# A nanobody interface with a helix-turn-helix transcriptional regulator

The target is a helix-turn-helix transcriptional regulator from Pseudomonadota, and the sequence used may be a single domain of it. The site centres on a short loop joining two helices near the N-terminus, and extends to a later helix and the C-terminal region.

Target sequence: MKAIQLKMARAAVGLGVRELAELAGVTANTITRIENGADAKQSTLDALQAVLERDVIFLSDGETTSGGPGVRLRDKFGQGTE

Starting nanobody: EVQLVESGGGLVEAGGSLRLSCVASGLTSGIKRMAWFRQVPGQEREFVSHITLLVSYTYYADSVKGRFTISRDNAKNAMYLQMNELKPDDTAVYYCAARTEGTDGEIKVEEVDFWGQGTQVTVSS

Structure prediction before any mutation:
Amino acid sequence: MKAIQLKMARAAVGLGVRELAELAGVTANTITRIENGADAKQSTLDALQAVLERDVIFLSDGETTSGGPGVRLRDKFGQGTE
Amino acid sequence: EVQLVESGGGLVEAGGSLRLSCVASGLTSGIKRMAWFRQVPGQEREFVSHITLLVSYTYYADSVKGRFTISRDNAKNAMYLQMNELKPDDTAVYYCAARTEGTDGEIKVEEVDFWGQGTQVTVSS
Repeated sequence: MKAIQLKMARAAVGLGVRELAELAGVTANTITRIENGADAKQSTLDALQAVLERDVIFLSDGETTSGGPGVRLRDKFGQGTE
Repeated sequence: EVQLVESGGGLVEAGGSLRLSCVASGLTSGIKRMAWFRQVPGQEREFVSHITLLVSYTYYADSVKGRFTISRDNAKNAMYLQMNELKPDDTAVYYCAARTEGTDGEIKVEEVDFWGQGTQVTVSS
């Protein structure tokens, strides 16, 4: 996971900053700084990814179409018949 | 539009248990979390608990922590509240609520996007 993907993934799963911090074992300030463009240790990004990848797939640059990195949801909430 | 329908309310003796259900229907794909609120006549609606619908995170008001358990069944578009060790102070109308955004902490009443009609829970001494 790249740092730019963090805010994309967090928004996609509907978690607040403090909620994600608690699940990943990091501080809320760490998440806020990364989302605002601060450098992050790879170990911090890996901890955040481990939580988010339960429901998010992280897409590399150009993986499915031309463009930068992105995210995709694994499954949809409320899938009843569709 | 989203519709929320609660069920499972009733009269129960103190120390007893009830299980509330809320089923969501309509345009539900944007819902990020669901919650329970409760209201005693003459008071504002009080946050009880919420659950996120993707990466699971549960949160409880201090007054119910350890006694109530929130859960969900995504296949049924349903959320549940298992209420154990009920006290007379738990008597209220319980409302299902849904929200399309994620924020930290208890959901405030003004942040709720969709409300259910409510179900009465009465706990007798």

All structures and binding effects described here are computed rather than measured. Residues are numbered sequentially along each chain, not by an antibody scheme. Each variant is made from, and compared with, the parent sequence, meaning the best design up to that point.

## CDR1 and CDR2 at the target surface

The first variant has aspartate in place of Arg33 in CDR1. The arginine forms a hydrogen bond to the backbone of target Gly14 and a salt bridge with target Glu19. By the model, this variant is far less likely to bind, and the parent sequence stands. No reliable bound arrangement emerges. Aspartate is probably too short to reach the target loop, cannot donate the same hydrogen bond, and sets a negative charge opposite a glutamate.

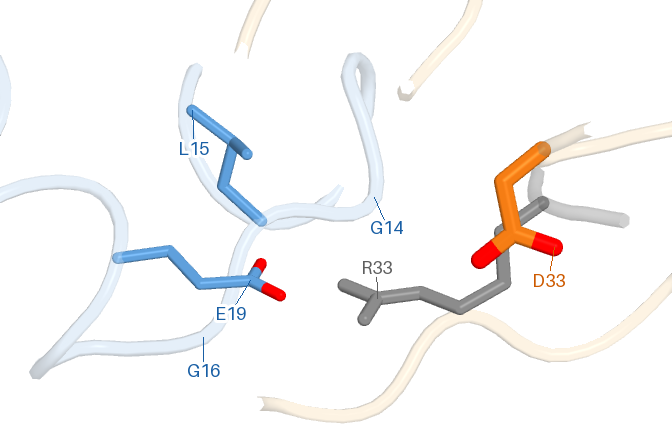
Aspartate (new side chain, orange) in place of Arg33 (old side chain, gray), with target Gly14, Leu15, Gly16 and Glu19 in blue. In every panel, a dashed line is a polar contact in that particular model; the text goes by what most predictions agree on, which may be fewer bonds.

In CDR2, glycine in place of Leu53 removes a side chain that rests against target Phe77. The result is a poorer predicted binder and is not kept. The model cannot place it with confidence. Lost hydrophobic contact is one possible cause, but glycine also frees the backbone, which may loosen the loop that presents binder Leu54 and Val55 to the target.

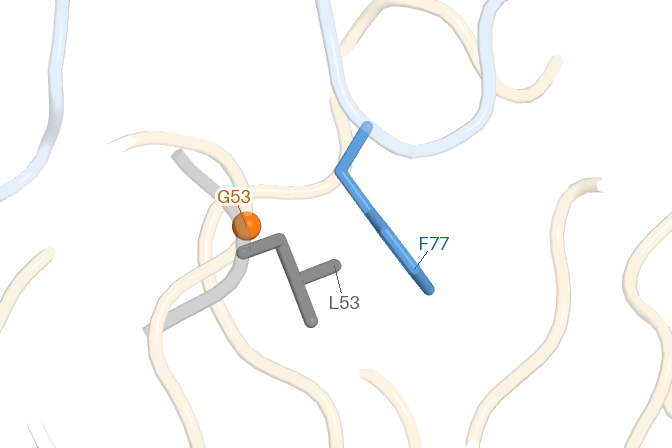
Glycine in place of Leu53, shown with target Phe77.

Serine in place of His50 alters a CDR2 residue that only grazes target Glu19. The modelled interaction is about as strong as before, and histidine stays. Serine makes no lasting contact, while binder Tyr59 now lies against target Glu19 and hydrogen-bonds to it. Binder Leu53 and Asn74 leave target Phe77, and binder Asn77 loses its hydrogen bond to the backbone of target Gly78. These changes may offset one another, or each may matter little.

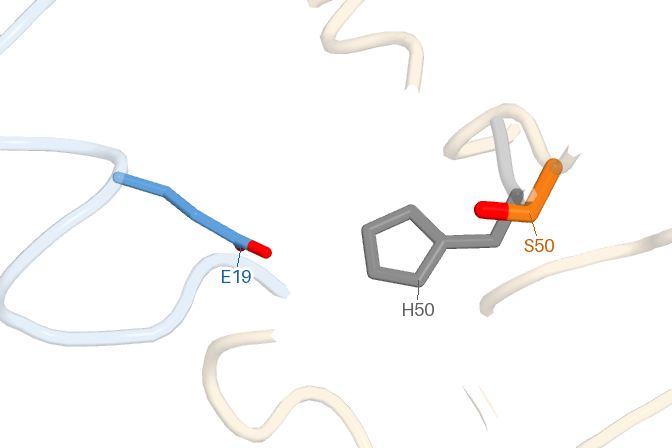
Serine in place of His50, shown with target Glu19.

## CDR3 at the start of a target helix

Glutamine in place of Thr103 lengthens a CDR3 side chain that lightly brushes target Gly16 and Glu19. This variant is about equally likely to bind, by the model, so the parent sequence is unchanged. Glutamine skims the same residues and target Gly14, and its extra reach apparently finds no firm partner.

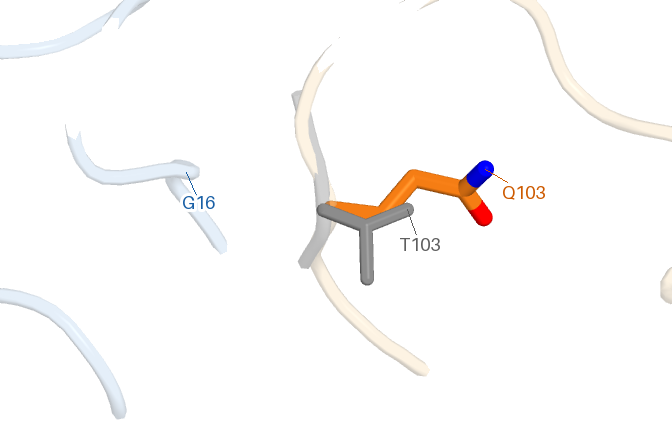
Glutamine in place of Thr103, shown with target Gly16.

Two positions along, leucine in place of Gly105 adds a side chain where the binder has only marginal contact with target Arg18 and Glu19. The modelled interaction gets stronger, and this variant becomes the parent sequence. Leu105 lies against target Arg18, and its backbone hydrogen-bonds to target Glu19. Binder Thr103 gains a backbone-to-backbone hydrogen bond with target Gly16, and binder Val55 reaches target Arg54.

Leucine plausibly covers the nonpolar stem of the arginine while making CDR3 less flexible. Meanwhile, binder Leu53 and Asn74 part from target Phe77, and the hydrogen bond from binder Asn77 to target Gly78 disappears, which suggests that these peripheral contacts are dispensable.

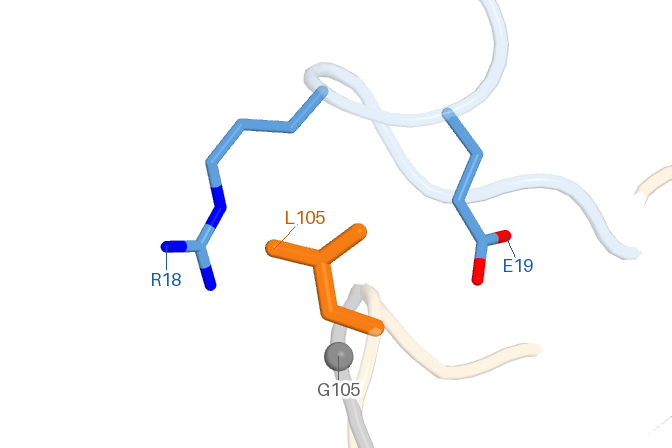
Leucine in place of Gly105, shown with target Arg18 and Glu19.

## CDR2 across the target helices

Proline in place of Tyr57 replaces a ring that lies along target Glu19, Glu22 and Leu23, together with a hydrogen bond to Glu22. The variant is a far poorer predicted binder and is set aside. Its position on the target is uncertain. Proline offers neither the broad face nor the hydroxyl of tyrosine, and its constrained backbone may also distort CDR2.

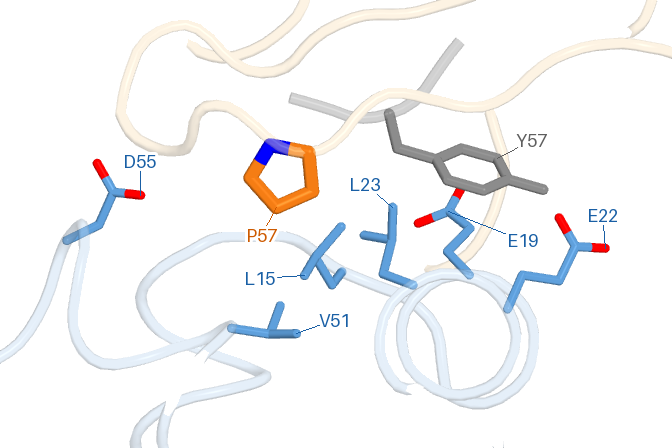
Proline in place of Tyr57, shown with target Leu15, Glu19, Glu22, Leu23, Val51 and Asp55.

The next variant carries methionine in place of Val55. The valine nestles among target Val13, Leu15, Arg54 and Asp55, with a hydrogen bond from its backbone to Asp55. Here the modelled interaction gets weaker, and valine is retained. The nanobody shifts on the target: methionine still touches target Val13 and Asp55, but its backbone bonds to target Arg54.

Binder Tyr57 moves off target Glu19 to touch Leu15 and hydrogen-bond to Asp55, while binder Tyr59 meets target Glu22. Binder Lys32 loses its hydrogen bond to target Ala12, and binder Leu54 leaves target Asp55. The space seems to suit a compact, branched side chain, with a longer one forcing its neighbours to rearrange.

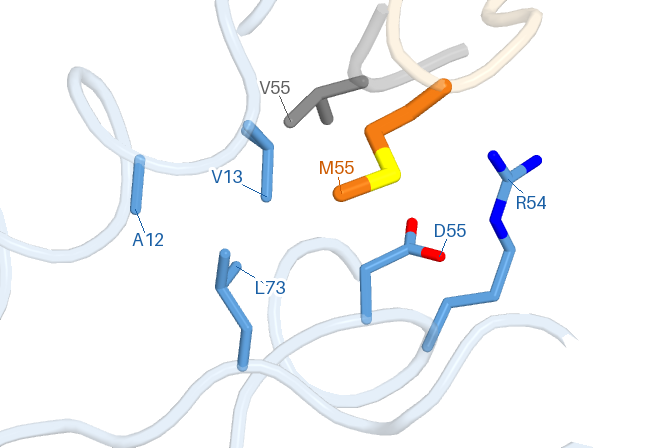
Methionine in place of Val55, with the old binder laid onto the new pose and target Ala12, Val13, Arg54, Asp55 and Leu73 drawn.

## CDR3 and the target backbone

Isoleucine in place of Asp104 exchanges a charged side chain for a hydrophobic one. The aspartate sits against target Gly16 and Arg18, hydrogen-bonds to the backbone of target Arg18 and Glu19, and forms a salt bridge with that arginine. It also lies near the like charge of target Glu19. The model finds this variant far less likely to bind, and it is dropped. No dependable complex is predicted. Backbone NH groups are exposed at the start of a helix, and aspartate probably caps them, a role worth more than any repulsion that isoleucine relieves.

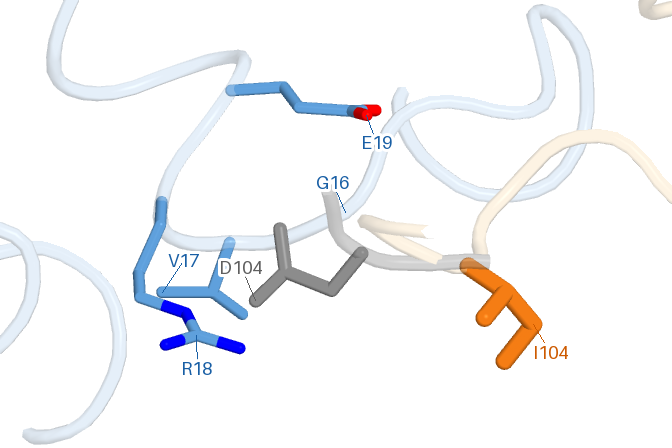
Isoleucine in place of Asp104, with the variant laid onto the earlier design's pose beside target Gly16, Val17, Arg18 and Glu19.

## CDR2 near the target's C-terminus

Arginine in place of Leu53 revisits a position that, in the current parent sequence, has no persistent contact with the target. The variant is a better predicted binder and is carried forward. Arginine has no persistent contact either, so the contacts do not explain the gain. Since leucine can be replaced here, the earlier glycine result more plausibly reflects loop flexibility than a need for a hydrophobic side chain.

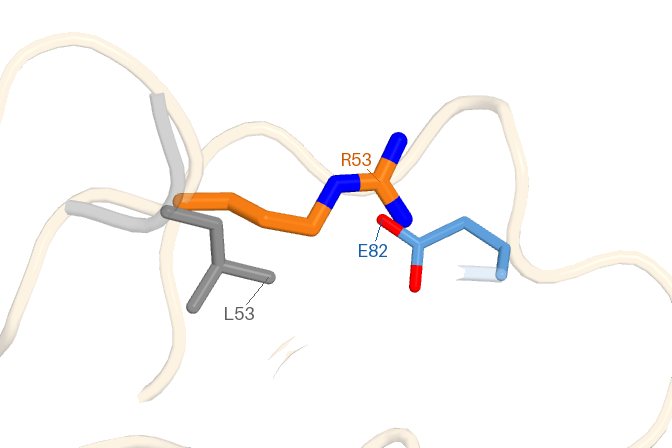
Arginine in place of Leu53, shown with target Glu82.

Leucine in place of Ser56 enlarges a residue that just reaches target Leu23. By the model, the nanobody is now more likely to bind, and the edit joins the parent sequence. Leu56 rests against Glu82, the last residue of the target sequence. Binder Arg72, in the framework, gains a salt bridge and a backbone-to-backbone hydrogen bond with the same glutamate. The larger side chain may give the target's tail a surface on which to settle.

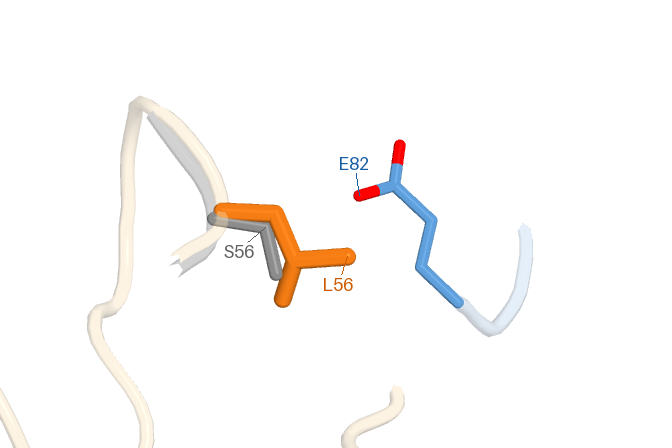
Leucine in place of Ser56, shown with target Glu82.

## CDR3 and CDR1 around target Arg18 and Glu19

Phenylalanine in place of Leu105 puts a ring where leucine touches target Arg18 and bonds through its backbone to target Glu19. The modelled interaction is essentially unchanged, and leucine remains. Phenylalanine keeps both contacts and also leans on target Glu19, but binder Thr103 loses its backbone hydrogen bond with target Gly16. Either hydrophobic side chain appears sufficient to cover the arginine.

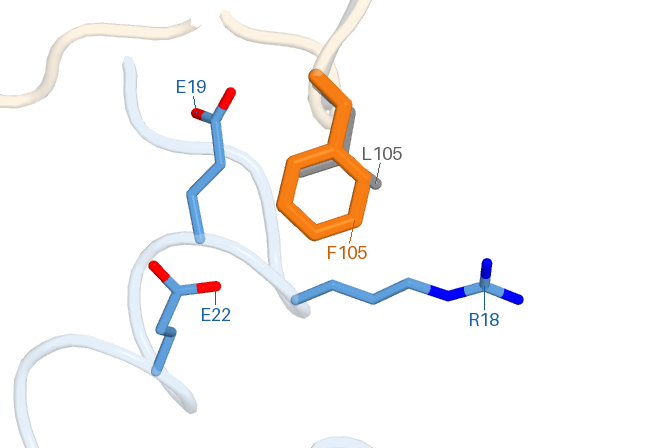
Phenylalanine in place of Leu105, shown with target Arg18, Glu19 and Glu22.

Proline in place of Asp104 removes the carboxylate that pairs with target Arg18 and bonds to the backbone of target Arg18 and Glu19. This gives a far poorer predicted binder, which is not retained. The model settles on no convincing placement. Proline's side chain cannot accept the capping hydrogen bonds, and its ring may also reshape CDR3.

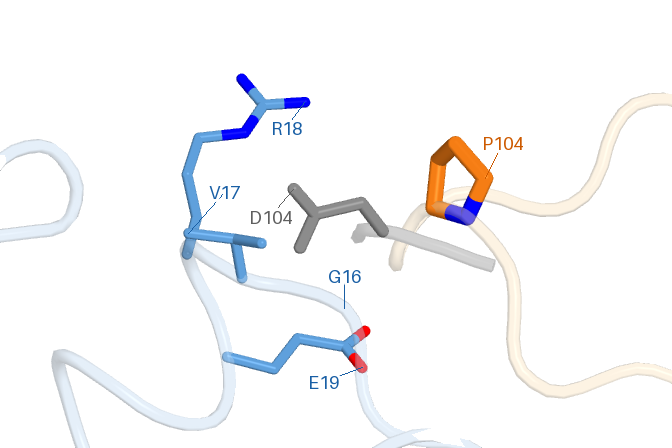
Proline in place of Asp104, with the variant laid onto the earlier design's pose beside target Gly16, Val17, Arg18 and Glu19.

Isoleucine in place of Asp104 is then tried in the parent sequence that contains Arg53 and Leu56, where the aspartate still engages target Gly16, Arg18 and Glu19. The modelled interaction again gets far weaker, and aspartate stays. The complex is once more poorly defined, so the CDR2 gains apparently cannot make up for losing the helix cap and its salt bridge.

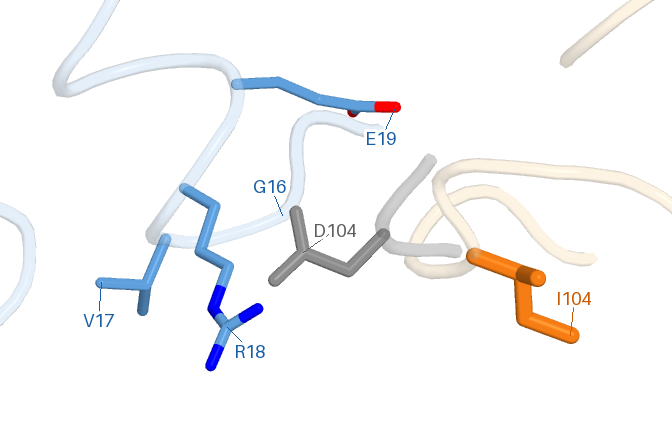
Isoleucine in place of Asp104, shown with target Gly16, Val17, Arg18 and Glu19.

Threonine in place of Arg33 puts a small, neutral residue at the position that bonds to the backbone of target Gly14 and pairs with target Glu19. The variant is far less likely to bind, by the model, and the parent sequence holds. No trustworthy bound structure is obtained. Because threonine is uncharged, repulsion cannot account for both this result and the aspartate one. The likelier common cause is the loss of arginine's reach, positive charge and hydrogen bonding.

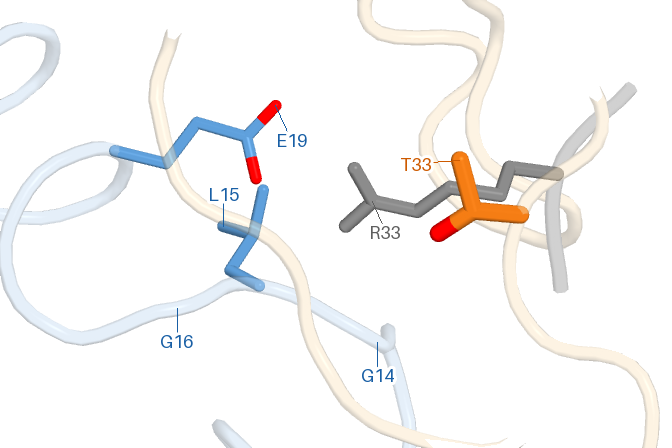
Threonine in place of Arg33, shown with target Gly14, Leu15, Gly16 and Glu19.

## Around target Val13 and the adjoining loop

One variant combines asparagine in place of Lys32 in CDR1 with alanine in place of Thr103 in CDR3. The lysine hydrogen-bonds to the backbone of target Ala12, and the threonine shares a backbone hydrogen bond with target Gly16. Together the edits yield a better predicted binder, which becomes the parent sequence. Asn32 bonds to the backbone of target Val13, one residue further along, while Ala103 preserves the bond with target Gly16. A shorter donor at position 32 may be easier to hold still, and alanine may fit more easily beside the target loop, but neither edit is tested alone, so the gain cannot be assigned.

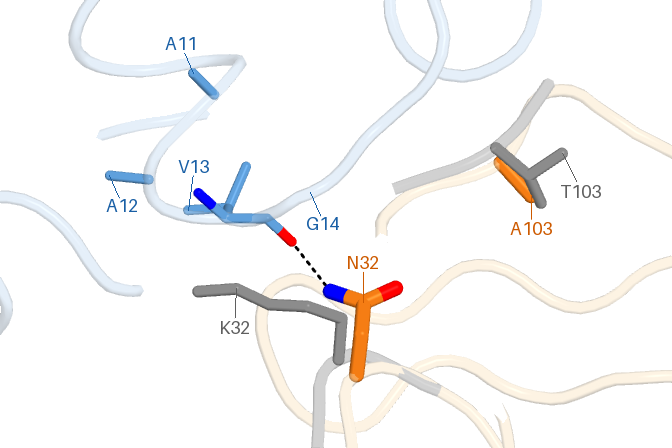
Asparagine in place of Lys32 and alanine in place of Thr103, shown with target Ala11, Ala12, Val13 and Gly14.

Tyrosine in place of Leu54 changes a CDR2 residue that contacts target Val13, Asp55 and Phe77. The model rates it about as likely to bind as the parent sequence, and leucine is kept. Tyrosine still meets target Val13 and Asp55 but trades target Phe77 for Leu73, suggesting that this patch accommodates either bulky side chain.

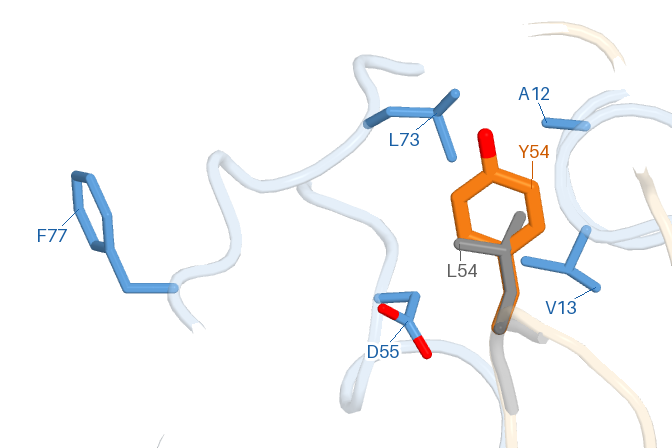
Tyrosine in place of Leu54, shown with target Ala12, Val13, Asp55, Leu73 and Phe77.

## The whole interface

The best design overall carries Asn32, Arg53, Leu56, Ala103 and Leu105. It is a far better predicted binder than the starting nanobody, and its interface is modelled with confidence.

Final sequence: EVQLVESGGGLVEAGGSLRLSCVASGLTSGINRMAWFRQVPGQEREFVSHITRLVLYTYYADSVKGRFTISRDNAKNAMYLQMNELKPDDTAVYYCAARTEGADLEIKVEEVDFWGQGTQVTVSS

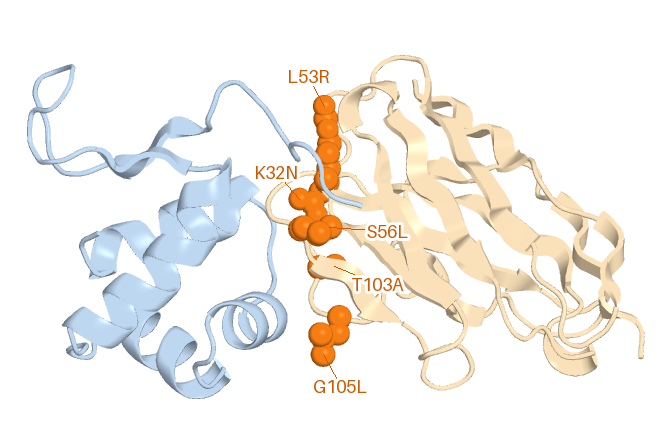
The whole final complex, with the target pale blue, the binder pale orange and the side chains that differ from the start as orange spheres.

The predictions favor a binder that grips the target's Gly14 to Gly16 loop and the helix that follows. Three binder residues appear to carry this grip: Arg33 as a long, positive partner for target Gly14 and Glu19, Asp104 as a short carboxylate that caps the helix and pairs with target Arg18, and Tyr57 as an aromatic ring along the helix with a hydrogen bond to target Glu22.

Around them, the model prefers compact valine at binder position 55 and accepts leucine or tyrosine at 54 and leucine or phenylalanine at 105. It also favors Asn32 and Ala103 as a pair, along with Arg53 and Leu56, although neither of those last two holds a steady target contact in the final complex, where binder Arg72 touches target Glu82. Binder His50 ends up hydrogen-bonded to target Glu19, though serine is tolerated there in the starting design. The predictions argue against glycine at 53, the longer methionine at 55 and, above all, proline at 57 or edits that remove the charged, hydrogen-bonding side chains at 33 and 104.